# Mutating a nanobody against a DUF59 domain-containing protein

The target is a DUF59 domain-containing protein from a Chloroflexota bacterium: MPITKQEMERVKEIILDGAKTHFPPDVQFQDANVTVKLDAYDEEFINVELLYIADNPVLDGHLMNTLFRVIDEPILASGITAHTLVRYIDINDPTWRGYHKSSTPPSPEP

The starting nanobody, numbered sequentially rather than by an antibody scheme, is: EVQLVESGGGVVQPGGSLRLSCVASRITVSTTIMAWYRQTPGNQRDWLATIMGSGSTYYADSVKGRFTVSRDNAKNTVYLQMNSLRPEDTALYYCRDLIGDYWGQGTLVTVSS

Here is the predicted structure of the unmutated complex.
């Protein structure tokens, strides 16, 4: 069966909870956009856009690469077996601001 | 240097209870993410429970309802309360700081008749 709305909300809760401690406090996570997508093999995965504000928007690559250490087991324990892909979105990035404003996926500028 | 020291392990009968402690130094348990794991001979370490900086807790299915993770910020200590213990809970128990990736030395729990 497809991943449910309740499961996606649970993933959002776990990721925001973990990220807020995993990163230094100057990285302020505002929200997460959680959607279900299909990979090239028609397998469902959970796509997470993790929205942040920071004085220095270039995040520590090690912290980005190790968030899974915090969130993977709690997500699995919630009964969610689909893989989770996290993307980090600086909400002050002009390209994302246009995407967010229009509520459509990013596209080449006109 | 960061140190995590587990204690409270021992021998207990099936159905019994134990409380493990993990005393931290050089880190603050309320500003990191702490977890408990266990390991039996010849196997990988298994995740049991996580306590987030927020205080939210998460549990592996194998221990839900029997184990409770908590912390005492004044003592800089994380606990694992283990109830309704079974022979299969016999293992070396570790606490871990998930952000810094620091491990304790472990405390042995033996559940046997």
């Amino acid at each position: 069966m497809p991943i449910t709305k309740q499961e996606m909300e649970r993933v959002k809760e776990i990721i925001l909870d973990g990220a807020k401690t995993h990163f230094p406090p100057d990285v302020q996570f505002q929200d997460a956009n959680v959607t279900v997508k299909l990979d090239a093999y028609d397998e469902e995965f959970i796509n997470v856009e993790l929205l942040y504000i920071a004085d220095n928007p270039v995040l520590d690559g090690h912290l980005m690469n190790t968030l899974f250490r915090v969130i993977d087991e709690p997500i699995l324990a919630s009964g969610i077996t689909a893989h989770t892909l996290v993307r980090y979105i600086d909400i002050n990035d002009p390209t994302w601001r246009g995407y967010h404003k229009s509520s459509t996926p990013p596209s080449p500028e006109p | 240097e960061v140190q995590l020291v587990e204690s409270g392990g021992g021998v207990v009968q099936p159905g019994g209870s134990l409380r493990l402690s993990c005393v931290a130094s050089r880190i603050t348990v309320s500003t990191t993410i702490m977890a408990w794991y266990r390991q039996t001979p010849g196997n990988q370490r298994d995740w049991l429970a996580t306590i987030m900086g927020s205080g939210s807790t998460y549990y592996a299915d194998s221990v839900k309802g029997r184990f409770t993770v908590s912390r005492d910020n004044a003592k800089n200590t994380v606990y694992l309360q283990m109830n309704s213990l079974r022979p299969e809970d016999t293992a070396l128990y570790y606490c871990r700081d998930l952000i810094g990736d620091y491990w304790g030395q472990g405390t042995l729990v033996t559940v046997s008749s």

Every structure and change in binding described here is computed, and none is measured.

## 1. p.Met52Lys

Met52, in the binder's CDR2, lies against target Asp17, Gly18 and Val70. How does lysine fare there? The mutant is far less likely to bind, by the model, and has no reliable pose. Despite the nearby aspartate, a charge probably sits poorly beside glycine and valine. The starting design remains the parent, the best so far and the base for further mutations.

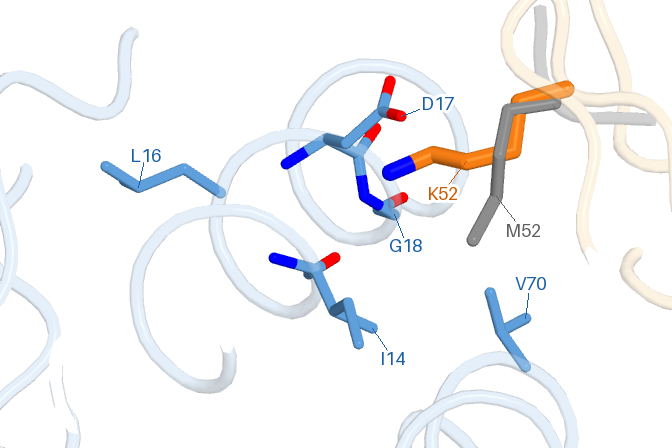
p.Met52Lys overlaid on the parent's pose near target Asp17, Gly18 and Val70, with the old side chain gray, the new one orange and target residues blue. In every panel, a dashed line is a polar contact in that particular model; the text goes by what most predictions agree on, which may be fewer bonds.

## 2. p.Ile33Tyr/p.Tyr58Lys/p.Ile99Glu

The binder's Ile33 touches target Gly18, Thr21 and Val70. Its Tyr58 meets target Arg10, Ile14 and Pro74 and hydrogen-bonds to Asp17, while its Ile99 rests on target Thr21 and His22, with a backbone bond to Arg69. What if all three change? The set is predicted to be severely damaging, and no dependable pose emerges. Added bulk or either new charge could be responsible.

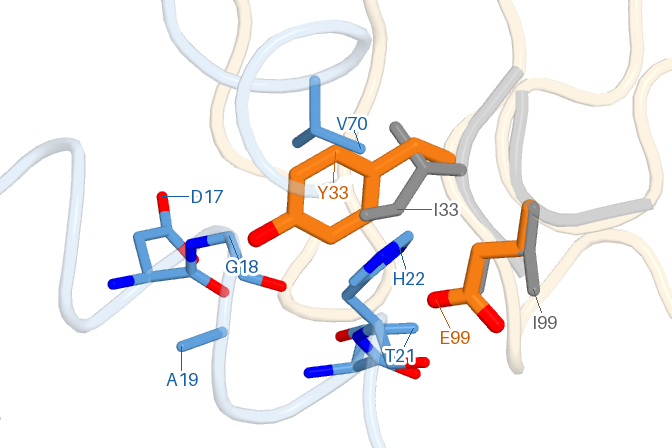
p.Ile33Tyr and p.Ile99Glu overlaid on the parent's pose near target Thr21, His22 and Val70.

## 3. p.Thr31Ser

Thr31, in the binder's CDR1, only grazes target Thr21. Does its methyl group matter? Removing it is predicted to be advantageous, and this mutant becomes the parent. Serine makes equally faint contact, so the contacts leave the gain unexplained.

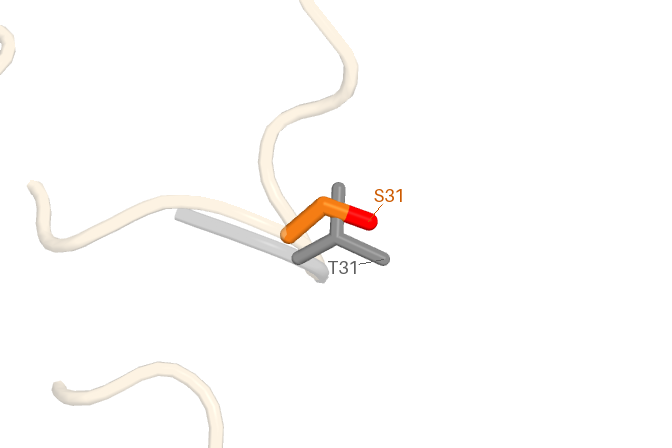
p.Thr31Ser, with no target residue near enough to draw.

## 4. p.Gly53Val

Gly53, in the binder's CDR2, also just brushes target Thr21. What happens when it gains a side chain? The mutation is predicted to destabilize the complex greatly, leaving the pose uncertain. With this parent's neighboring residues, valine may lack room.

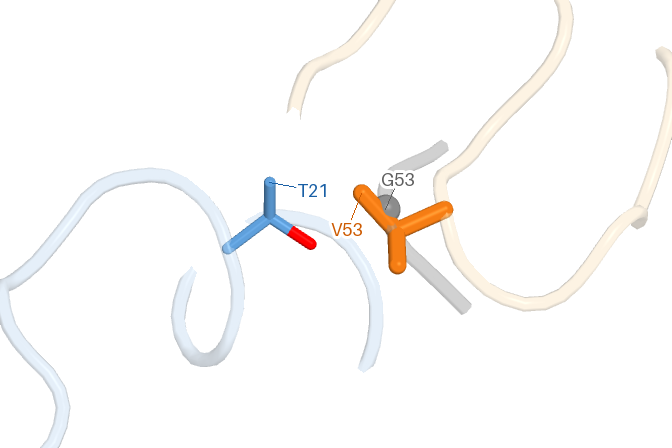
p.Gly53Val beside target Thr21.

## 5. p.Arg96Leu

The binder's CDR3 Arg96 lies against target Arg69, bringing two positive charges together. What does a neutral leucine do? It is computed to be highly unfavorable, with no trustworthy pose. Arginines can stack despite their charge, and that contact, or a role in shaping CDR3, may outweigh the repulsion.

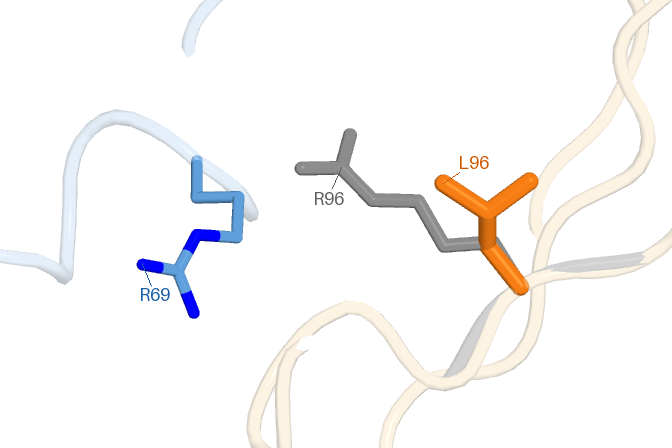
p.Arg96Leu overlaid on the parent's pose beside target Arg69.

## 6. p.Ser56Thr

Ser56, in the binder's CDR2, hydrogen-bonds to target Asp17. How does an extra methyl group affect this? The mutation is predicted to be tolerated, without a gain, so serine stays. Threonine keeps the hydroxyl and the bond, which probably explains the tie.

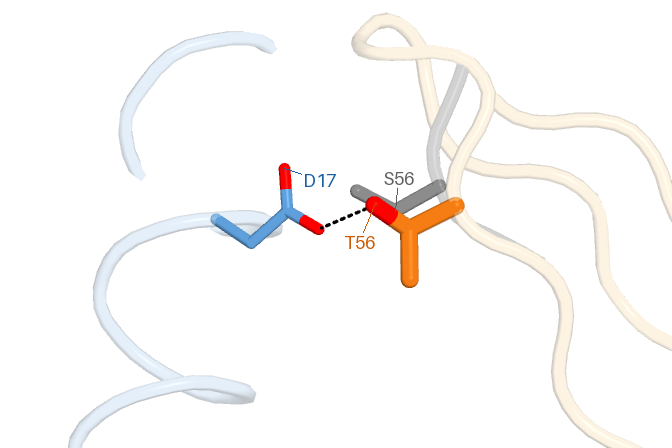
p.Ser56Thr beside target Asp17.

## 7. p.Tyr58Phe

The binder's CDR2 Tyr58 covers target Arg10, Ile14 and Pro74 and bonds to Asp17. What is its hydroxyl worth? Without it, the nanobody is much less likely to bind, by the model. Phenylalanine keeps only target Ile14 and Pro74. The binder's Trp47 also loses target Pro74, and its Met52 loses target Gly18 and Val70. The hydroxyl may help seat this whole face.

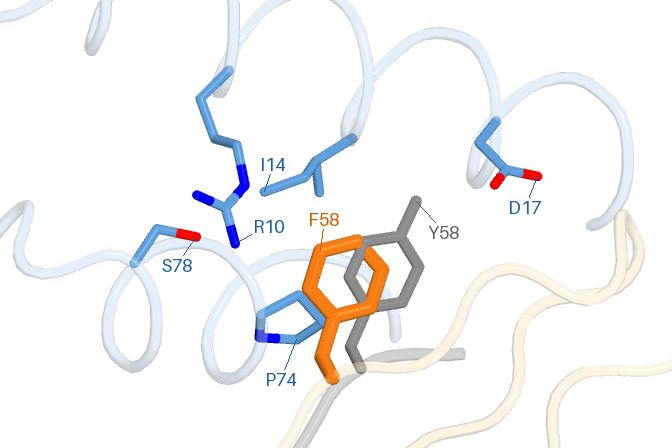
p.Tyr58Phe among target Arg10, Ile14, Asp17 and Pro74.

## 8. p.Met52Leu/p.Ser56Gly/p.Tyr58Phe

The binder's Met52, Ser56 and Tyr58 all meet target Asp17, the latter two through hydrogen bonds. How do they respond to changing together? The combination is predicted to be very damaging and cannot be placed reliably. Two hydroxyls that served the aspartate are gone, though p.Tyr58Phe alone could account for the loss.

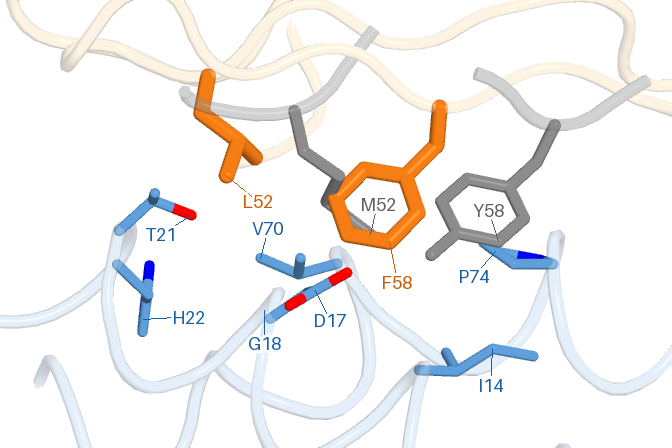
p.Met52Leu and p.Tyr58Phe near target Ile14, Asp17, Val70 and Pro74.

## 9. p.Thr50Ile

Thr50, in the binder's CDR2, scarcely reaches target Pro74. What does a larger, nonpolar residue bring? The change is computed to be strongly unfavorable. Isoleucine does settle against the proline, so the contacts do not explain the result: an added contact need not be an improvement.

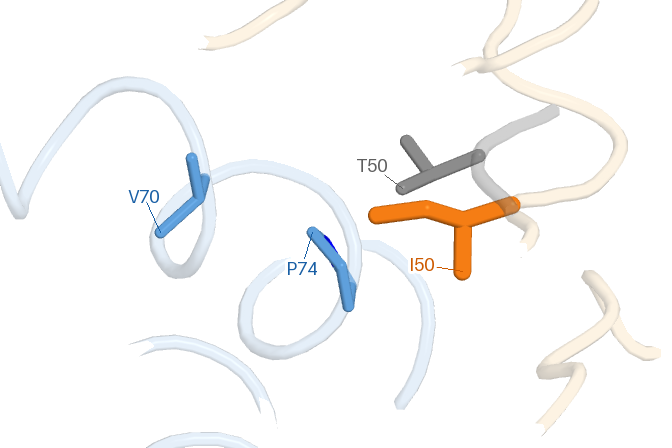
p.Thr50Ile near target Val70 and Pro74.

## 10. p.Ile99His

Ile99, in the binder's CDR3, rests on target loop residues Thr21 and His22, and its backbone bonds to target Arg69. How does a polar ring compare? Histidine is predicted to stabilize the complex and is carried forward. It keeps the backbone bond, lies against target His22, and hydrogen-bonds to that residue's side chain and backbone.

Elsewhere, the binder's Gly53 gains a backbone bond to target Thr21, its Ile33 trades target Gly18 for His22, and its Leu98 stops packing against target Arg69. A ring that both packs and hydrogen-bonds plausibly suits this polar loop better than a hydrocarbon does.

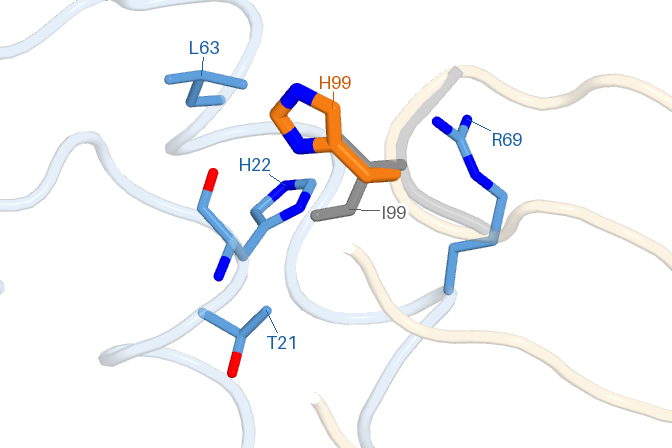
p.Ile99His among target Thr21, His22, Leu63 and Arg69.

## 11. p.Ile33Thr

The binder's CDR1 Ile33 now touches target Thr21, His22 and Val70. What if it becomes smaller and more polar? Predicted binding is essentially unchanged, and the parent stands. Threonine keeps only target Val70. The binder's His99 loses a bond to target His22 but reaches Leu63, and its Leu98 regains packing with target Arg69. These shifts may cancel.

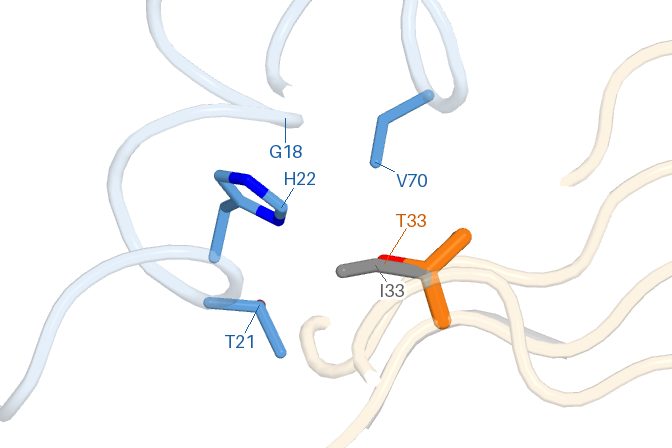
p.Ile33Thr near target Thr21, His22 and Val70.

## 12. p.Thr32Arg/p.Ile33Ser/p.Gly53Val

The binder's Thr32 skims target Thr21, its Ile33 touches target Thr21, His22 and Val70, and its Gly53 backbone bonds to target Thr21. What comes of changing these together? The mutant is more likely to bind, by the model, and all three mutations enter the parent.

Arg32 has no consistent partner, Ser33 grazes target Val70, and Val53 rests on target Thr21. The binder's Ser31 gains a backbone bond to target Thr21, and its Thr50 reaches target Pro74. Its Met52 swaps target Gly18 and Val70 for Ile14, while its Trp47 leaves target Pro74.

Valine 53 was predicted to be very damaging alone, so context matters. Shrinking residue 33 may make room, but His99 has also arrived since then, and no single mutation can be credited.

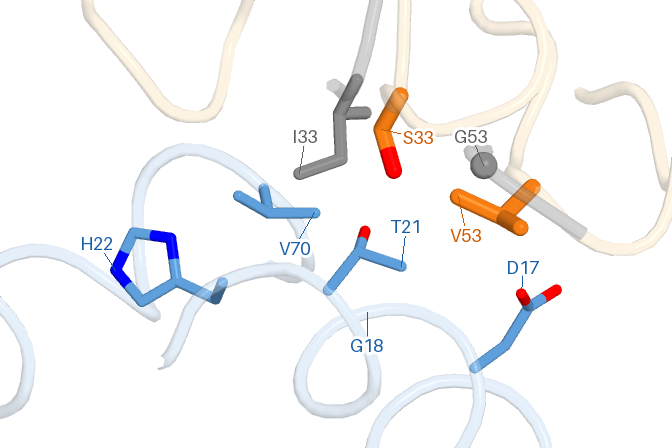
p.Ile33Ser and p.Gly53Val near target Thr21, His22 and Val70.

## 13. p.Ser31Lys/p.Val53Arg/p.His99Val

The binder's Ser31 and Val53 hold target Thr21, and its His99 engages target His22, Arg69 and Val70. What follows from two long cations and a valine? They are predicted to destabilize the complex severely. The nanobody adopts a different pose in which none of the three keeps a lasting contact, probably because its holds on the target loop are all replaced at once.

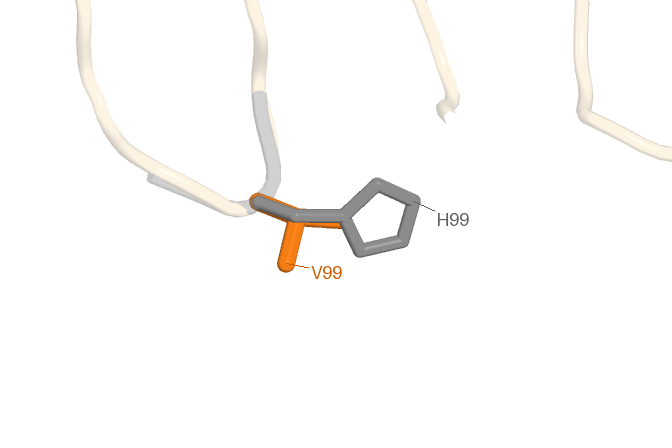
p.His99Val, with the parent overlaid on the new pose and no target residue near enough to draw.

## 14. p.Ser56Lys/p.Leu98Phe/p.Gly100Asp

The binder's Ser56 now only brushes target Asp17, and its Gly100 target Arg69. Its Leu98 rests on target Val70, with a backbone bond to Arg69. How do two complementary charges and a ring fare? Together they are computed to be deeply unfavorable, yielding no credible pose. Crowding by phenylalanine or loss of glycine's flexibility may outweigh any charge pairing.

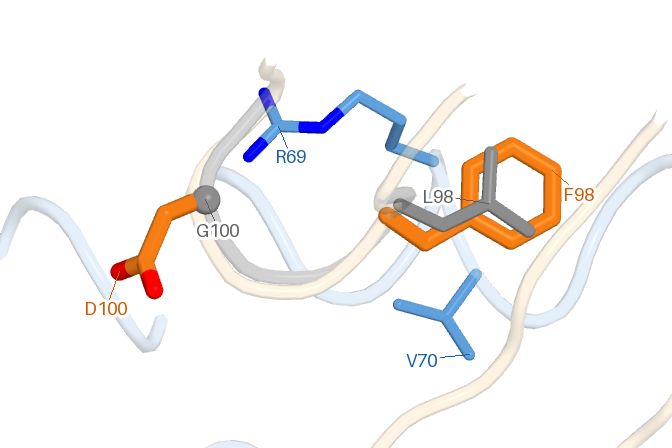
p.Leu98Phe and p.Gly100Asp overlaid on the parent's pose near target Arg69 and Val70.

## 15. p.Ser33Ile/p.Tyr58Phe/p.His99Ile

The binder's Ser33 grazes target Val70, its Tyr58 covers target Ile14 and Pro74, and its His99 bonds to target His22. What if all three turn nonpolar? The mutant is far less likely to bind, by the model.

Ile33 meets target Thr21 and Val70, Phe58 adds target Arg10, and Ile99 touches target Thr21 and His22 but cannot bond to the latter. The binder's Lys64 gains a bond to target Ala77, while its Ser31 loses the one to target Thr21 and its Met52 leaves target Ile14 and Pro74. The new packing apparently cannot repay these losses, though the blame cannot be divided.

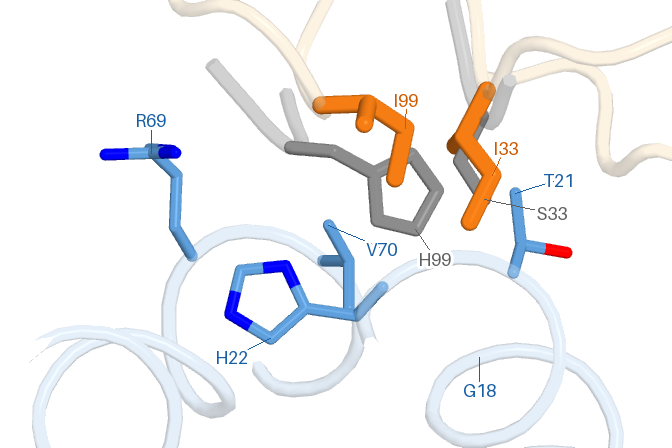
p.Ser33Ile and p.His99Ile near target Thr21, His22, Arg69 and Val70.

## 16. p.Arg96Trp

The binder's Arg96 still lies against target Arg69. How does tryptophan, a common partner for arginine, do in its place? It is predicted to be highly damaging, with no settled pose. Given the leucine result, this site may need arginine's own reach or polarity.

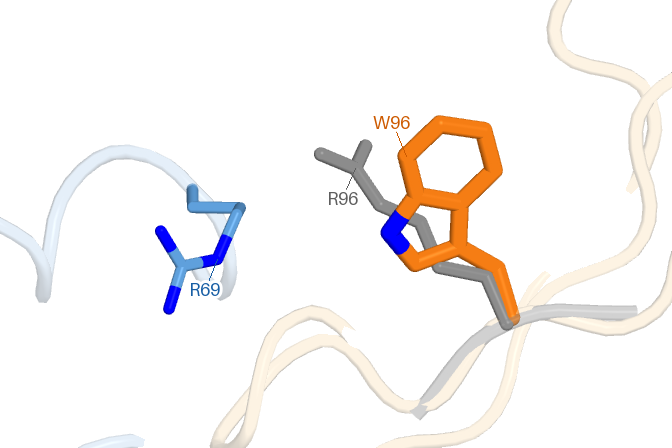
p.Arg96Trp overlaid on the parent's pose beside target Arg69.

## 17. p.Ser33Asp/p.Thr50Lys/p.Asp101Asn

The binder's Ser33 skims target Val70, its Thr50 touches target Pro74, and its CDR3 Asp101 forms a salt bridge with target Arg69. What does rearranging the charges do? The mutations are predicted to destabilize the complex sharply, and the pose becomes unreliable. Losing the salt bridge or placing charges beside nonpolar residues could each contribute.

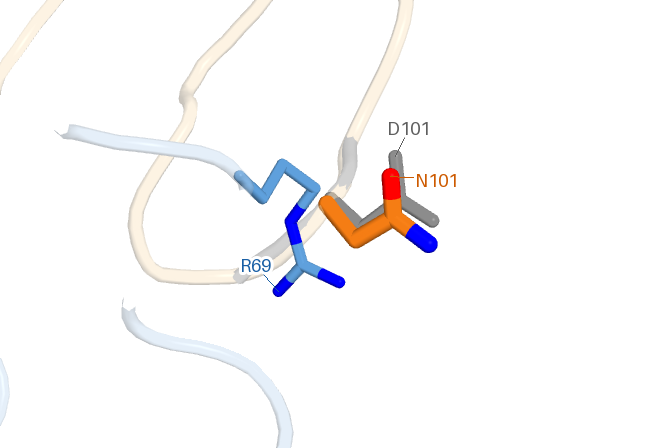
p.Asp101Asn overlaid on the parent's pose beside target Arg69.

## 18. p.Met52Phe

The binder's Met52 now lies against target Ile14, Asp17 and Pro74. How does a ring fit there? The mutation is computed to be very unfavorable. Phenylalanine keeps those contacts and adds target Val70, while the binder's Trp47 and His99 gain target Pro74 and Thr21, respectively. However, the binder's Ser31 and Ser54 lose backbone bonds to target Thr21 and Asp17. The rigid ring may push these loops out of position.

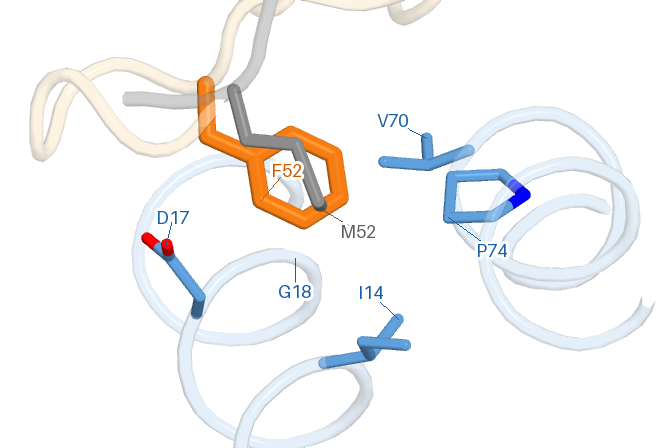
p.Met52Phe among target Ile14, Asp17, Val70 and Pro74.

## 19. p.Tyr58Leu

The binder's Tyr58 rests on target Ile14 and Pro74. How does leucine serve against these nonpolar partners? It makes the nanobody much less likely to bind, by the model, and leaves the pose in doubt. As with phenylalanine, hydrophobicity alone seems insufficient, even though tyrosine shows no bond to target Asp17 in this parent.

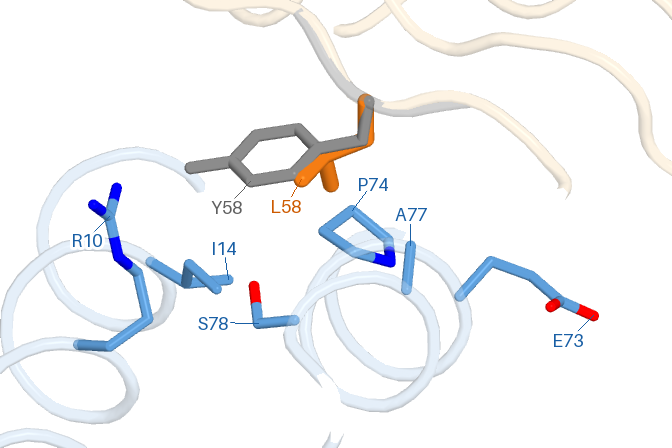
p.Tyr58Leu overlaid on the parent's pose near target Ile14, Glu73 and Pro74.

## What the target asks of a binder

The best design is mutant 12, carrying p.Thr31Ser/p.Thr32Arg/p.Ile33Ser/p.Gly53Val/p.Ile99His. It is far more likely to bind than the starting design, by the model, and its interface is predicted with confidence.

Its sequence is: EVQLVESGGGVVQPGGSLRLSCVASRITVSSRSMAWYRQTPGNQRDWLATIMVSGSTYYADSVKGRFTVSRDNAKNTVYLQMNSLRPEDTALYYCRDLHGDYWGQGTLVTVSS

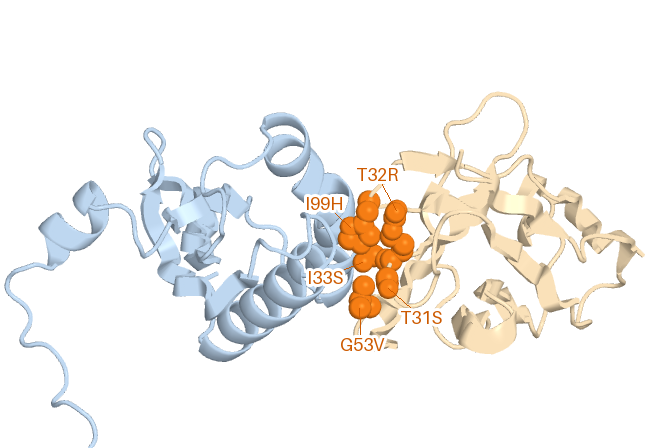
The final complex, with the target pale blue, the binder pale orange and the side chains that differ from the start as orange spheres.

Against the target's helices, the predictions favor flexible Met52 and hydroxyl-bearing Tyr58 over Ile14 and Pro74, with small Thr50 alongside. The binder's Ser54 bonds to target Asp17, and its framework Trp47 covers target Glu73 and Ala77, though neither was varied. Around target Arg69 and Val70, the predictions favor keeping the binder's Arg96, the packing and backbone bond of Leu98, and the salt bridge of Asp101.

At the target's Thr21 and His22 loop, they favor a hydrogen-bonding histidine at binder position 99 and serine at 31. Valine at 53 is favored only as seen here, in company with Arg32, Ser33 and His99.

The predictions argue against new charges near the nonpolar patch, a ring at binder position 52, hydrophobic replacements at 50, 58 or 96, and extra packing bought at the expense of hydrogen bonds.